# Fitting a nanobody to a patch of arginines and aromatic rings

A surface that mixes arginines with aromatic rings asks two things of a binder: it must cover greasy side chains while accommodating the positive charges beside them. This site on bacterial holo-[acyl-carrier-protein] synthase posed that problem for a nanobody.

Target sequence: MNNYPKIIGIGIDIIEVTRIASSCQKWVDRFEQRIYTQKERNYCGEPPLRYQRLAARFAAKEATFKALGTGLINGMQWTDIEVLPDELGKPIITLLNETKRYAETIGVSEQMITLSHTNDYAVANVILFGYPSTIKT

Starting nanobody: QGQLVESGGGLVQPGGSLRLSCADAGSNFADNDMAWYRQAPGKERELVARITNTGSINYADFVKGRFTISRDNAKSTLYLQMNSLKPEDTAMYYCARDELRGPDMTRYWGQGTRVTVSA

In silico complex, binder last:
Amino acid sequence: MNNYPKIIGIGIDIIEVTRIASSCQKWVDRFEQRIYTQKERNYCGEPPLRYQRLAARFAAKEATFKALGTGLINGMQWTDIEVLPDELGKPIITLLNETKRYAETIGVSEQMITLSHTNDYAVANVILFGYPSTIKT
Amino acid sequence: QGQLVESGGGLVQPGGSLRLSCADAGSNFADNDMAWYRQAPGKERELVARITNTGSINYADFVKGRFTISRDNAKSTLYLQMNSLKPEDTAMYYCARDELRGPDMTRYWGQGTRVTVSA
């Protein structure tokens, strides 16, 4: 009778901080607005730490799509994945919009994330939990 | 990487209308931001209108309700309806696609279509 949640997907991504910094600088607000929510952009603050924080969030979004197994498919946006700290500074990942709806269809009920970075690289690991649906494939 | 091909330009009188089209042979049209730019002789290329992959629209100030940008993702086509044309709208009009690959953005241009508004 007890039904325990299962791992539905796992994703990892690593990204060079300089690639994020270059795109932010070359495209001004257009790159950041395409990838990050307003709350994420506000949280990441100002250079020099801004780009490490943005890179970590980029890696988190990539890791999430890998964990879903879809990549970025029709209707899904980078801004559907929001990563903000809780009161203790722990990164919390929130799924929104079409990406949330898709995750629910495959049984995802909870997501966990961890982030790390150096001056040069950011890495994220995402684990999706829930109760796999019986969708025939 | 599909080719962008503009059409619909031509000669019109002031106050007239034209509808520009941009066909995108690429396979991921719906995921890209699209825009119209124009370039008059001796001037720099300037934004006319932009439509994002989610449908959000921005117009340059000089448009002021005269032009309407739209996209048809099923046909991979971008449109610009141009009404109340003025001589100062005379320019080469270019379709632009802003494509995101990973953390990198790249802009691709069409060859342009000429619009001439003769007083």
């Amino acid at each position: 009778m007890n039904n325990y949640p299962k791992i539905i997907g796992i994703g990892i991504d690593i990204i060079e901080v300089t690639r994020i910094a270059s795109s932010c600088q070359k495209w001004v607000d257009r790159f950041e607005q395409r990838i990050y929510t307003q709350k994420e952009r506000n949280y990441c603050g100002e250079p020099p730490l801004r780009y490490q924080r943005l890179a970590a969030r980029f890696a988190a979004k990539e890791a999430t799509f890998k964990a879903l197994g879809t990549g970025l498919i029709n209707g899904m946006q980078w801004t559907d994945i929001e990563v903000l700290p809780d009161e203790l500074g722990k990164p919390i990942i929130t799924l929104l919009n079409e990406t949330k709806r898709y995750a629910e269809t495959i049984g995802v009920s909870e997501q966990m994330i961890t982030l790390s970075h150096t001056n040069d690289y950011a890495v994220a690991n995402v684990i999706l939990f829930g109760y796999p649906s019986t969708i025939k494939t | 990487q599909g080719q962008l091909v503009e059409s619909g330009g031509g000669l019109v009188q002031p106050g007239g209308s034209l509808r520009l089209s941009c066909a995108d042979a690429g396979s991921n049209f719906a995921d890209n931001d699209m825009a119209w730019y124009r370039q008059a002789p001796g001037k720099e290329r300037e934004l006319v209108a932009r439509i994002t992959n989610t449908g959000s629209i921005n117009y340059a100030d000089f448009v002021k309700g005269r032009f309407t940008i739209s996209r048809d993702n099923a046909k991979s086509t971008l449109y610009l309806q141009m009404n109340s044309l003025k001589p100062e709208d005379t320019a080469m009009y270019y379709c632009a696609r802003d494509e995101l690959r990973g953390p990198d953005m790249t802009r691709y241009w069409g060859q342009g279509t000429r619009v001439t508004v003769s007083a």

All structures and outcomes here were predicted by a structural model, and none was verified by measurement. Residues are numbered sequentially along each chain, without an antibody numbering scheme. Each variant was compared with its parent, the best design up to that point, and every substitution was in the nanobody.

## Around the target's Arg30 and aromatic patch

The first substitution was Asp33 to Tyr, in the CDR1 loop, where the aspartate formed a salt bridge with the target's Arg30. Predicted binding came out about equal to the parent's, and the change was not kept. The tyrosine lay against the target's Arg34, to which the binder's Asp98 gained a backbone hydrogen bond, perhaps offsetting the lost bridge.

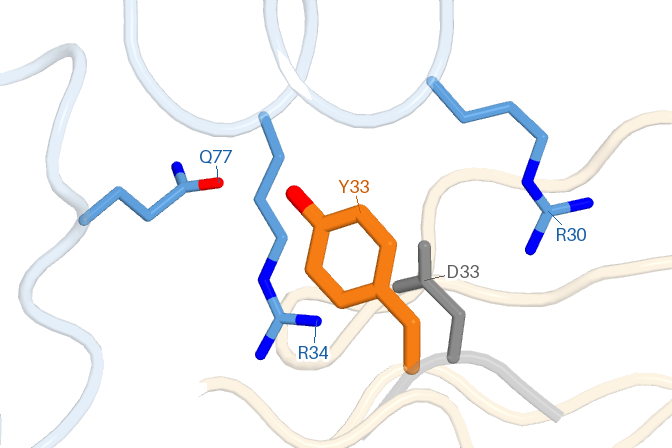
Asp33 to Tyr, with the old side chain gray, the new one orange, and the target's Arg30, Arg34 and Gln77 blue. Here and below, any dashes link polar atoms that lie close in one sampled model; the discussion ignores those that don't recur across predictions.

In CDR3, Asp98 to Ser was paired with Leu100 to Ile. The aspartate also bridged to the target's Arg30, while the leucine nestled against its Phe31, Ile35 and Trp78. Modelled binding went down sharply. The variant could not be placed reliably on the target, and either substitution might have been responsible.

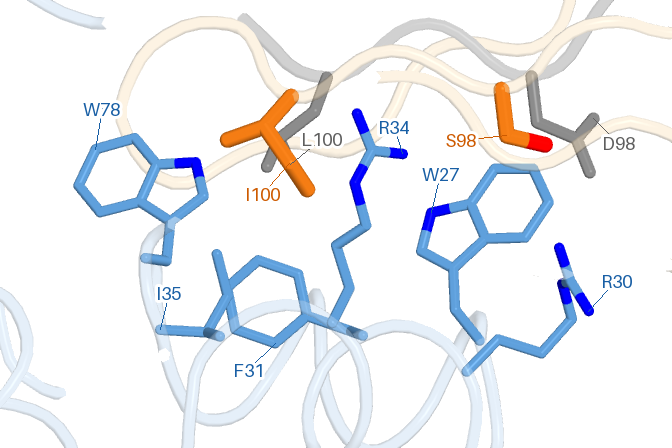
Asp98 to Ser and Leu100 to Ile, near the target's Arg30, Phe31, Ile35 and Trp78.

Gly102 to Arg replaced a residue that only grazed the target's Phe58 and Glu62. This variant was expected to bind far less well than the parent. Its bound position was uncertain, but the loop may need glycine's small size or backbone freedom.

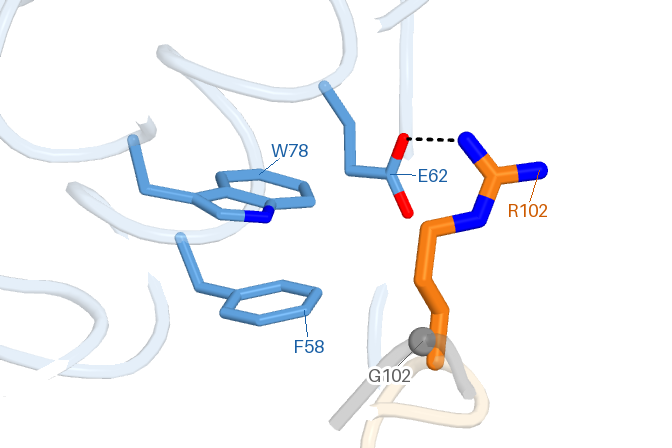
Gly102 to Arg, with the target's Phe58, Glu62 and Trp78.

Pro103 to Ala removed a ring that rested on the target's Ile15, Arg19 and Phe58, at a position with a backbone hydrogen bond to its Ser23. The substitution was expected to leave the complex about as stable, so proline stayed. Alanine preserved the hydrogen bond and the Phe58 contact, which may be the essential interactions here.

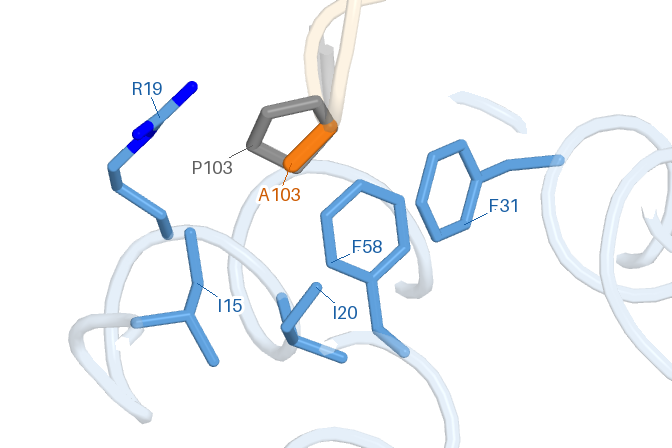
Pro103 to Ala, among the target's Ile15, Arg19, Ile20, Phe31 and Phe58.

Asp98 to Asn and Gly102 to Glu altered both a partner of the target's Arg30 and the glycine near its Phe58 and Glu62. Predicted affinity fell steeply. No dependable binding geometry emerged; losing a salt bridge and crowding an acid toward Glu62 are both plausible causes.

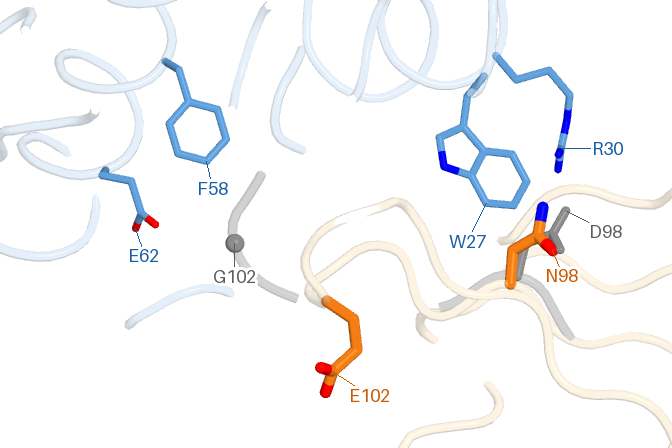
Asp98 to Asn and Gly102 to Glu, laid onto the parent's pose beside the target's Trp27, Arg30, Phe58 and Glu62.

## Along the target's Trp27 and Arg19

Pro103 to Asp came with Met105 to Trp. The proline touched the target's Ile15, Arg19 and Phe58, and the methionine lay on its Trp27, making a backbone hydrogen bond there too. Computed binding came out much weaker than the parent's. Without a trustworthy structure, a charge on a greasy surface and an oversized ring both remained suspects.

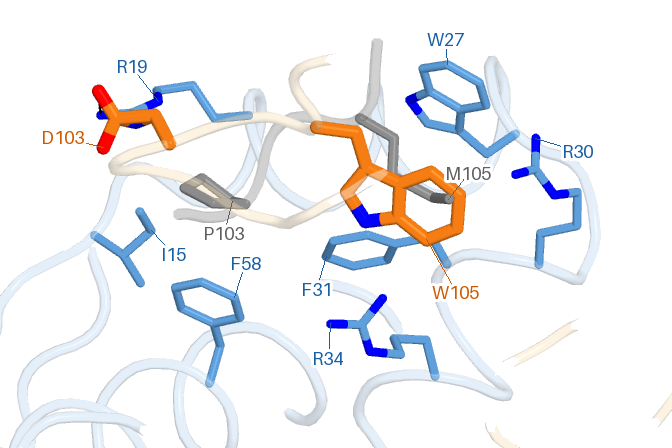
Pro103 to Asp and Met105 to Trp, with target residues including Ile15, Trp27 and Phe58.

Asp98 to Gln changed only the acid that bridged from CDR3 to the target's Arg30. Predicted binding went down. As in both earlier variants that neutralized position 98, the model found no convincing placement, suggesting that this charge helps anchor the loop.

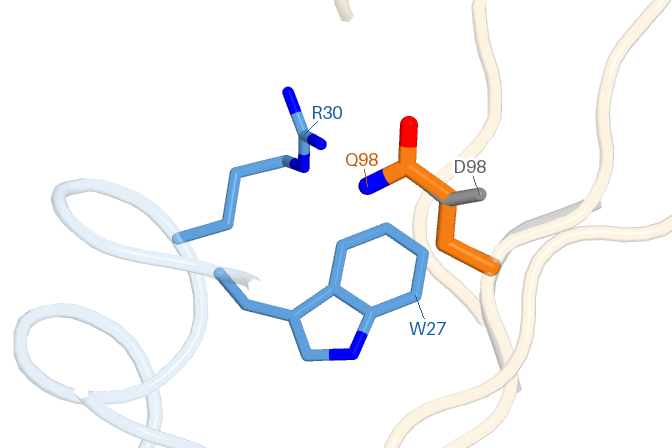
Asp98 to Gln, beside the target's Trp27 and Arg30.

Arg107 to Phe replaced a CDR3 side chain that leaned on the target's Trp27 and sat near the like charge of its Arg30. The variant was expected to fall far short of the parent in binding. Its contacts could not be trusted, but any relief of repulsion apparently failed to compensate for putting a rigid, nonpolar ring here.

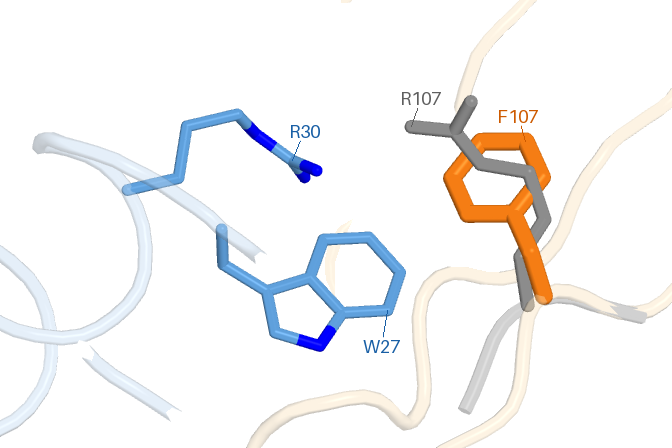
Arg107 to Phe, superimposed on the parent's pose by the target's Trp27 and Arg30.

Asp104 to Ile and Arg107 to Tyr replaced an acid paired with the target's Arg19 and the arginine on its Trp27. Together they were expected to weaken the complex greatly. The docking was again unreliable, and the lost salt bridge, another ring at 107, or both could have contributed.

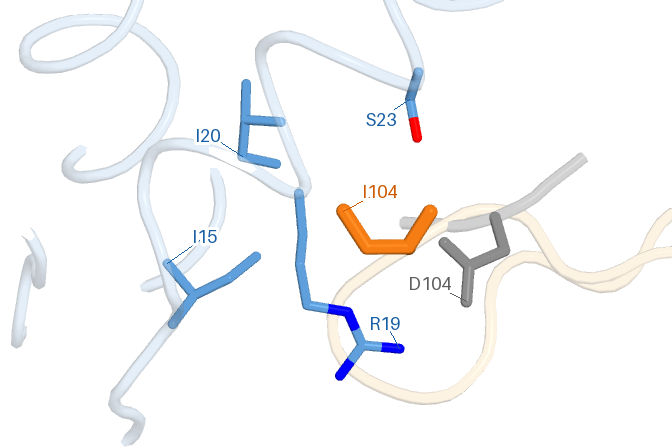
Asp104 to Ile, with the target's Ile15, Arg19, Ile20 and Ser23.

Asp104 to Glu lengthened the acid facing the target's Arg19 by one methylene. Predicted affinity rose, and this variant became the parent. Glutamate made the same salt bridge, so the contacts alone did not explain the gain, though its longer reach may have eased the geometry.

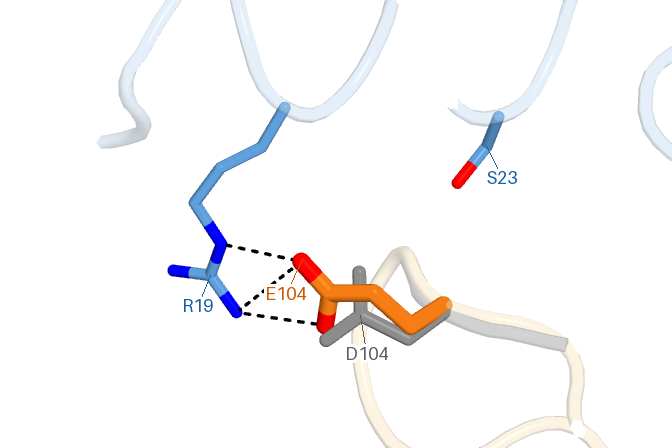
Asp104 to Glu, next to the target's Arg19 and Ser23.

## The target's Leu72 to Gln77 loop

Thr54 to Val, in CDR2, swapped a hydroxyl for a methyl on a residue touching the target's Gln77. Modelled binding came out about level with the parent's, and threonine was retained. Valine touched the same glutamine, suggesting that the hydroxyl added little.

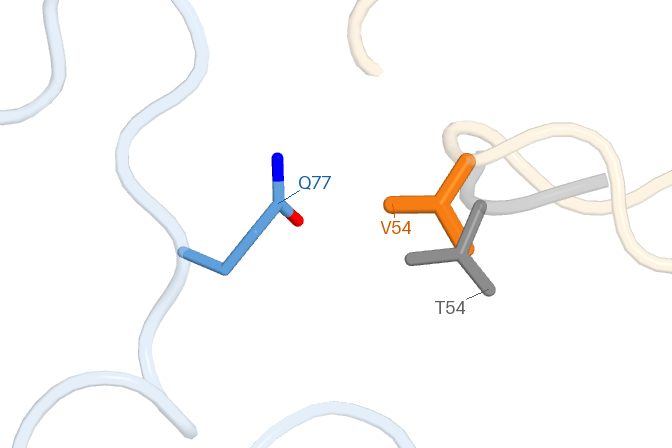
Thr54 to Val, beside the target's Gln77.

Asp31 to Ile, in CDR1, was combined with Arg107 to Glu. The aspartate made a backbone hydrogen bond to the target's Arg34, while the arginine lay by its Trp27 and Arg30. Predicted binding went up, and both substitutions joined Glu104 in the new parent.

Ile31 kept the hydrogen bond and reached the target's Leu72 and Ile73, while Glu107 formed a salt bridge with its Arg30. The binder's Ala30 and Asp33 now touched the target's Asn74 and Arg34, respectively, and the binder's Asn53 moved its hydrogen bond from the target's Gln77 to the Met76 backbone. CDR3 gave up some packing against the target's Trp27 and Ile35. New hydrophobic contact and a repulsion turned into attraction could each have helped, but neither substitution was tested alone.

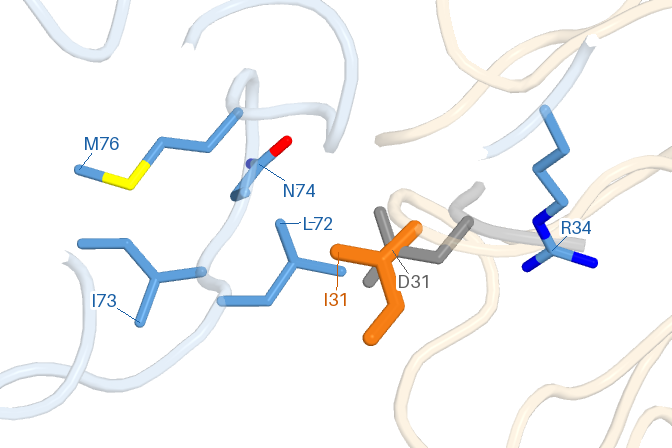
Asp31 to Ile, with the target's Arg34, Leu72, Ile73, Asn74 and Met76.

## From the target's Ile15 to Arg34

Pro103 to Lys replaced a ring by now surrounded by the target's Ile15, Arg19, Ile20, Phe31 and Phe58. The variant was expected to bind far more weakly than the parent. Lysine gained a salt bridge to the target's Asp13 and a hydrogen bond to its Ile14 backbone, but lost the Ser23 bond and kept only Ile15 and Phe58 as packing partners. Contacts with the target's Ile73, Asn74 and Met76 also disappeared, so the new polar interactions probably came at the expense of overall fit.

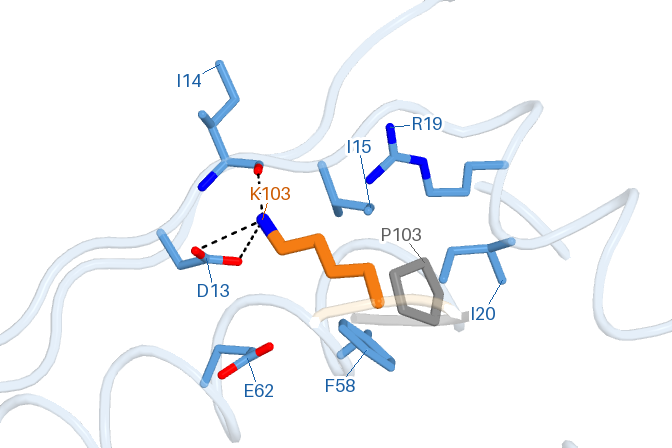
Pro103 to Lys, with target residues including Asp13, Ile14, Ile15 and Phe58.

Glu99 to Asp shortened a CDR3 residue that just brushed the target's Arg34. This was expected to weaken the complex. Aspartate made the same marginal contact, leaving the loss unexplained.

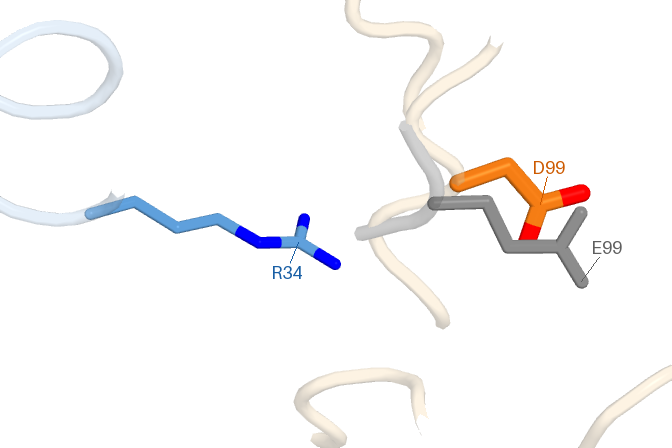
Glu99 to Asp, near the target's Arg34.

Asp33 to Leu replaced an acid that now rested against the target's Arg34. Computed affinity fell. Leucine touched the same arginine, but an aliphatic side chain presumably offered little to its positive charge.

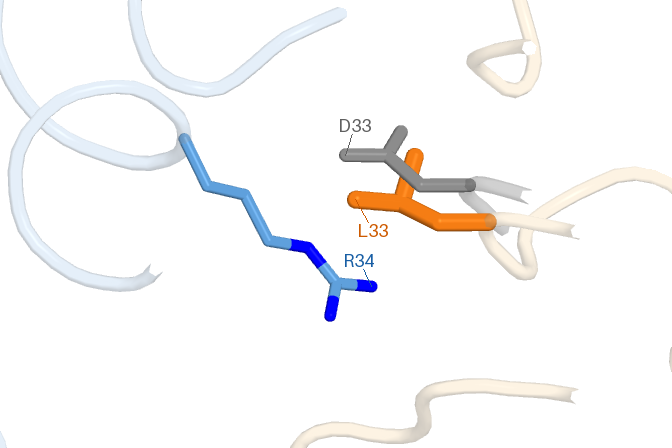
Asp33 to Leu, beside the target's Arg34.

Glu104 to Asn and Met105 to Trp changed the partner of the target's Arg19 and the methionine lying across its Trp27 and Arg30. Predicted binding came out far weaker than the parent's. Asparagine lost the salt bridge, while tryptophan spread onto the target's Phe31 and Arg34 but lost the backbone bond to Trp27. Hydrogen bonds to the target's Gln77 and Arg34 vanished elsewhere. The missing charge, the added bulk or both may have been to blame.

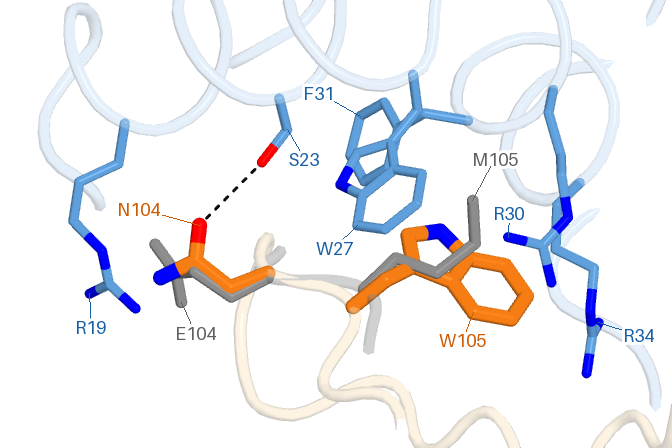
Glu104 to Asn and Met105 to Trp, with the target's Arg19, Ser23, Trp27, Arg30, Phe31 and Arg34.

Asp33 to Tyr was tried again, this time with the aspartate against the target's Arg34. Modelled binding went up, and the tyrosine was carried forward. It too lay on Arg34, where a ring could offer a cation–π interaction unavailable to leucine. In the starting design this substitution had cost a salt bridge to the target's Arg30. Here Asp33 had no such bridge to lose, which may explain the different outcome.

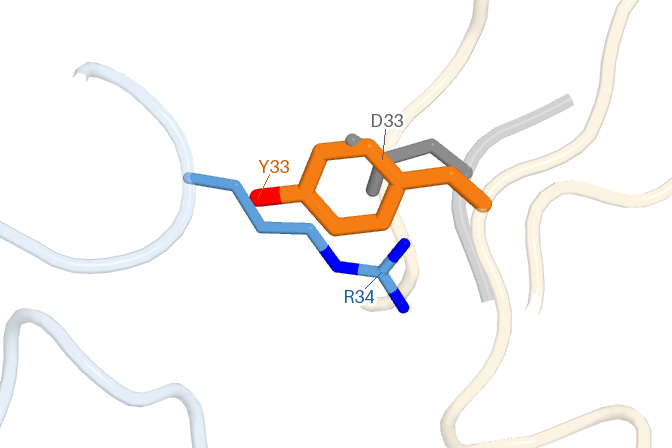
Asp33 to Tyr, alongside the target's Arg34.

Tyr33 to Gln and Glu104 to Gln replaced the ring on the target's Arg34 and the acid paired with its Arg19. The variant was expected to fall far below the parent in binding. Gln33 still touched Arg34, but Gln104 merely skimmed the target's Ser23. Contacts elsewhere shifted from the target's Ile73, Asn74 and Met76 toward its Phe31, Arg34 and Ile35. The lost salt bridge was a likely contributor, though its effect could not be separated from the lost ring's.

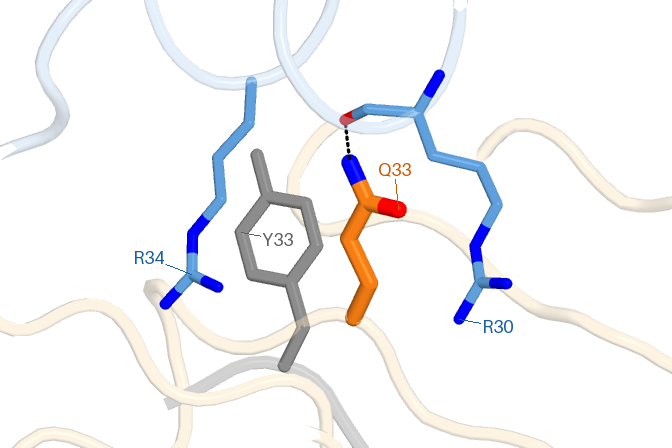
Tyr33 to Gln, with the target's Arg30 and Arg34.

## The whole interface

The best design carried Asp31 to Ile, Asp33 to Tyr, Asp104 to Glu and Arg107 to Glu. It was predicted to bind far better than the starting nanobody, with a confidently modelled interface.

Final sequence: QGQLVESGGGLVQPGGSLRLSCADAGSNFAINYMAWYRQAPGKERELVARITNTGSINYADFVKGRFTISRDNAKSTLYLQMNSLKPEDTAMYYCARDELRGPEMTEYWGQGTRVTVSA

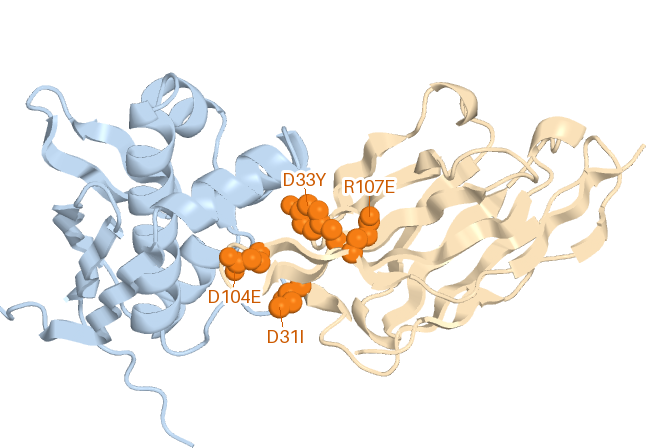
The final complex, with the target pale blue, the binder pale orange, and side chains that differ from the start as orange spheres.

The predictions favor a binder that meets this target's arginines with acids: Asp98 and Glu107 for Arg30, and glutamate over aspartate at 104 for Arg19. Between those charges, the binder's Leu100, Pro103 and Met105 cover the aromatic patch with moderately sized nonpolar side chains. In CDR1, the favored arrangement has hydrophobic Ile31 against the target's Leu72 and Ile73, and Tyr33 on its Arg34, although the ring helped only with the other substitutions in place.

Alanine at binder position 103 and valine at 54 appear tolerable. The predictions argue against neutralizing 98, shortening Glu99, or placing leucine at 33, a large charged residue at 102, a charge at 103 or an aromatic ring at 107. A neutral residue at 104 and tryptophan at 105 also look unfavorable, though both were seen only alongside a second substitution.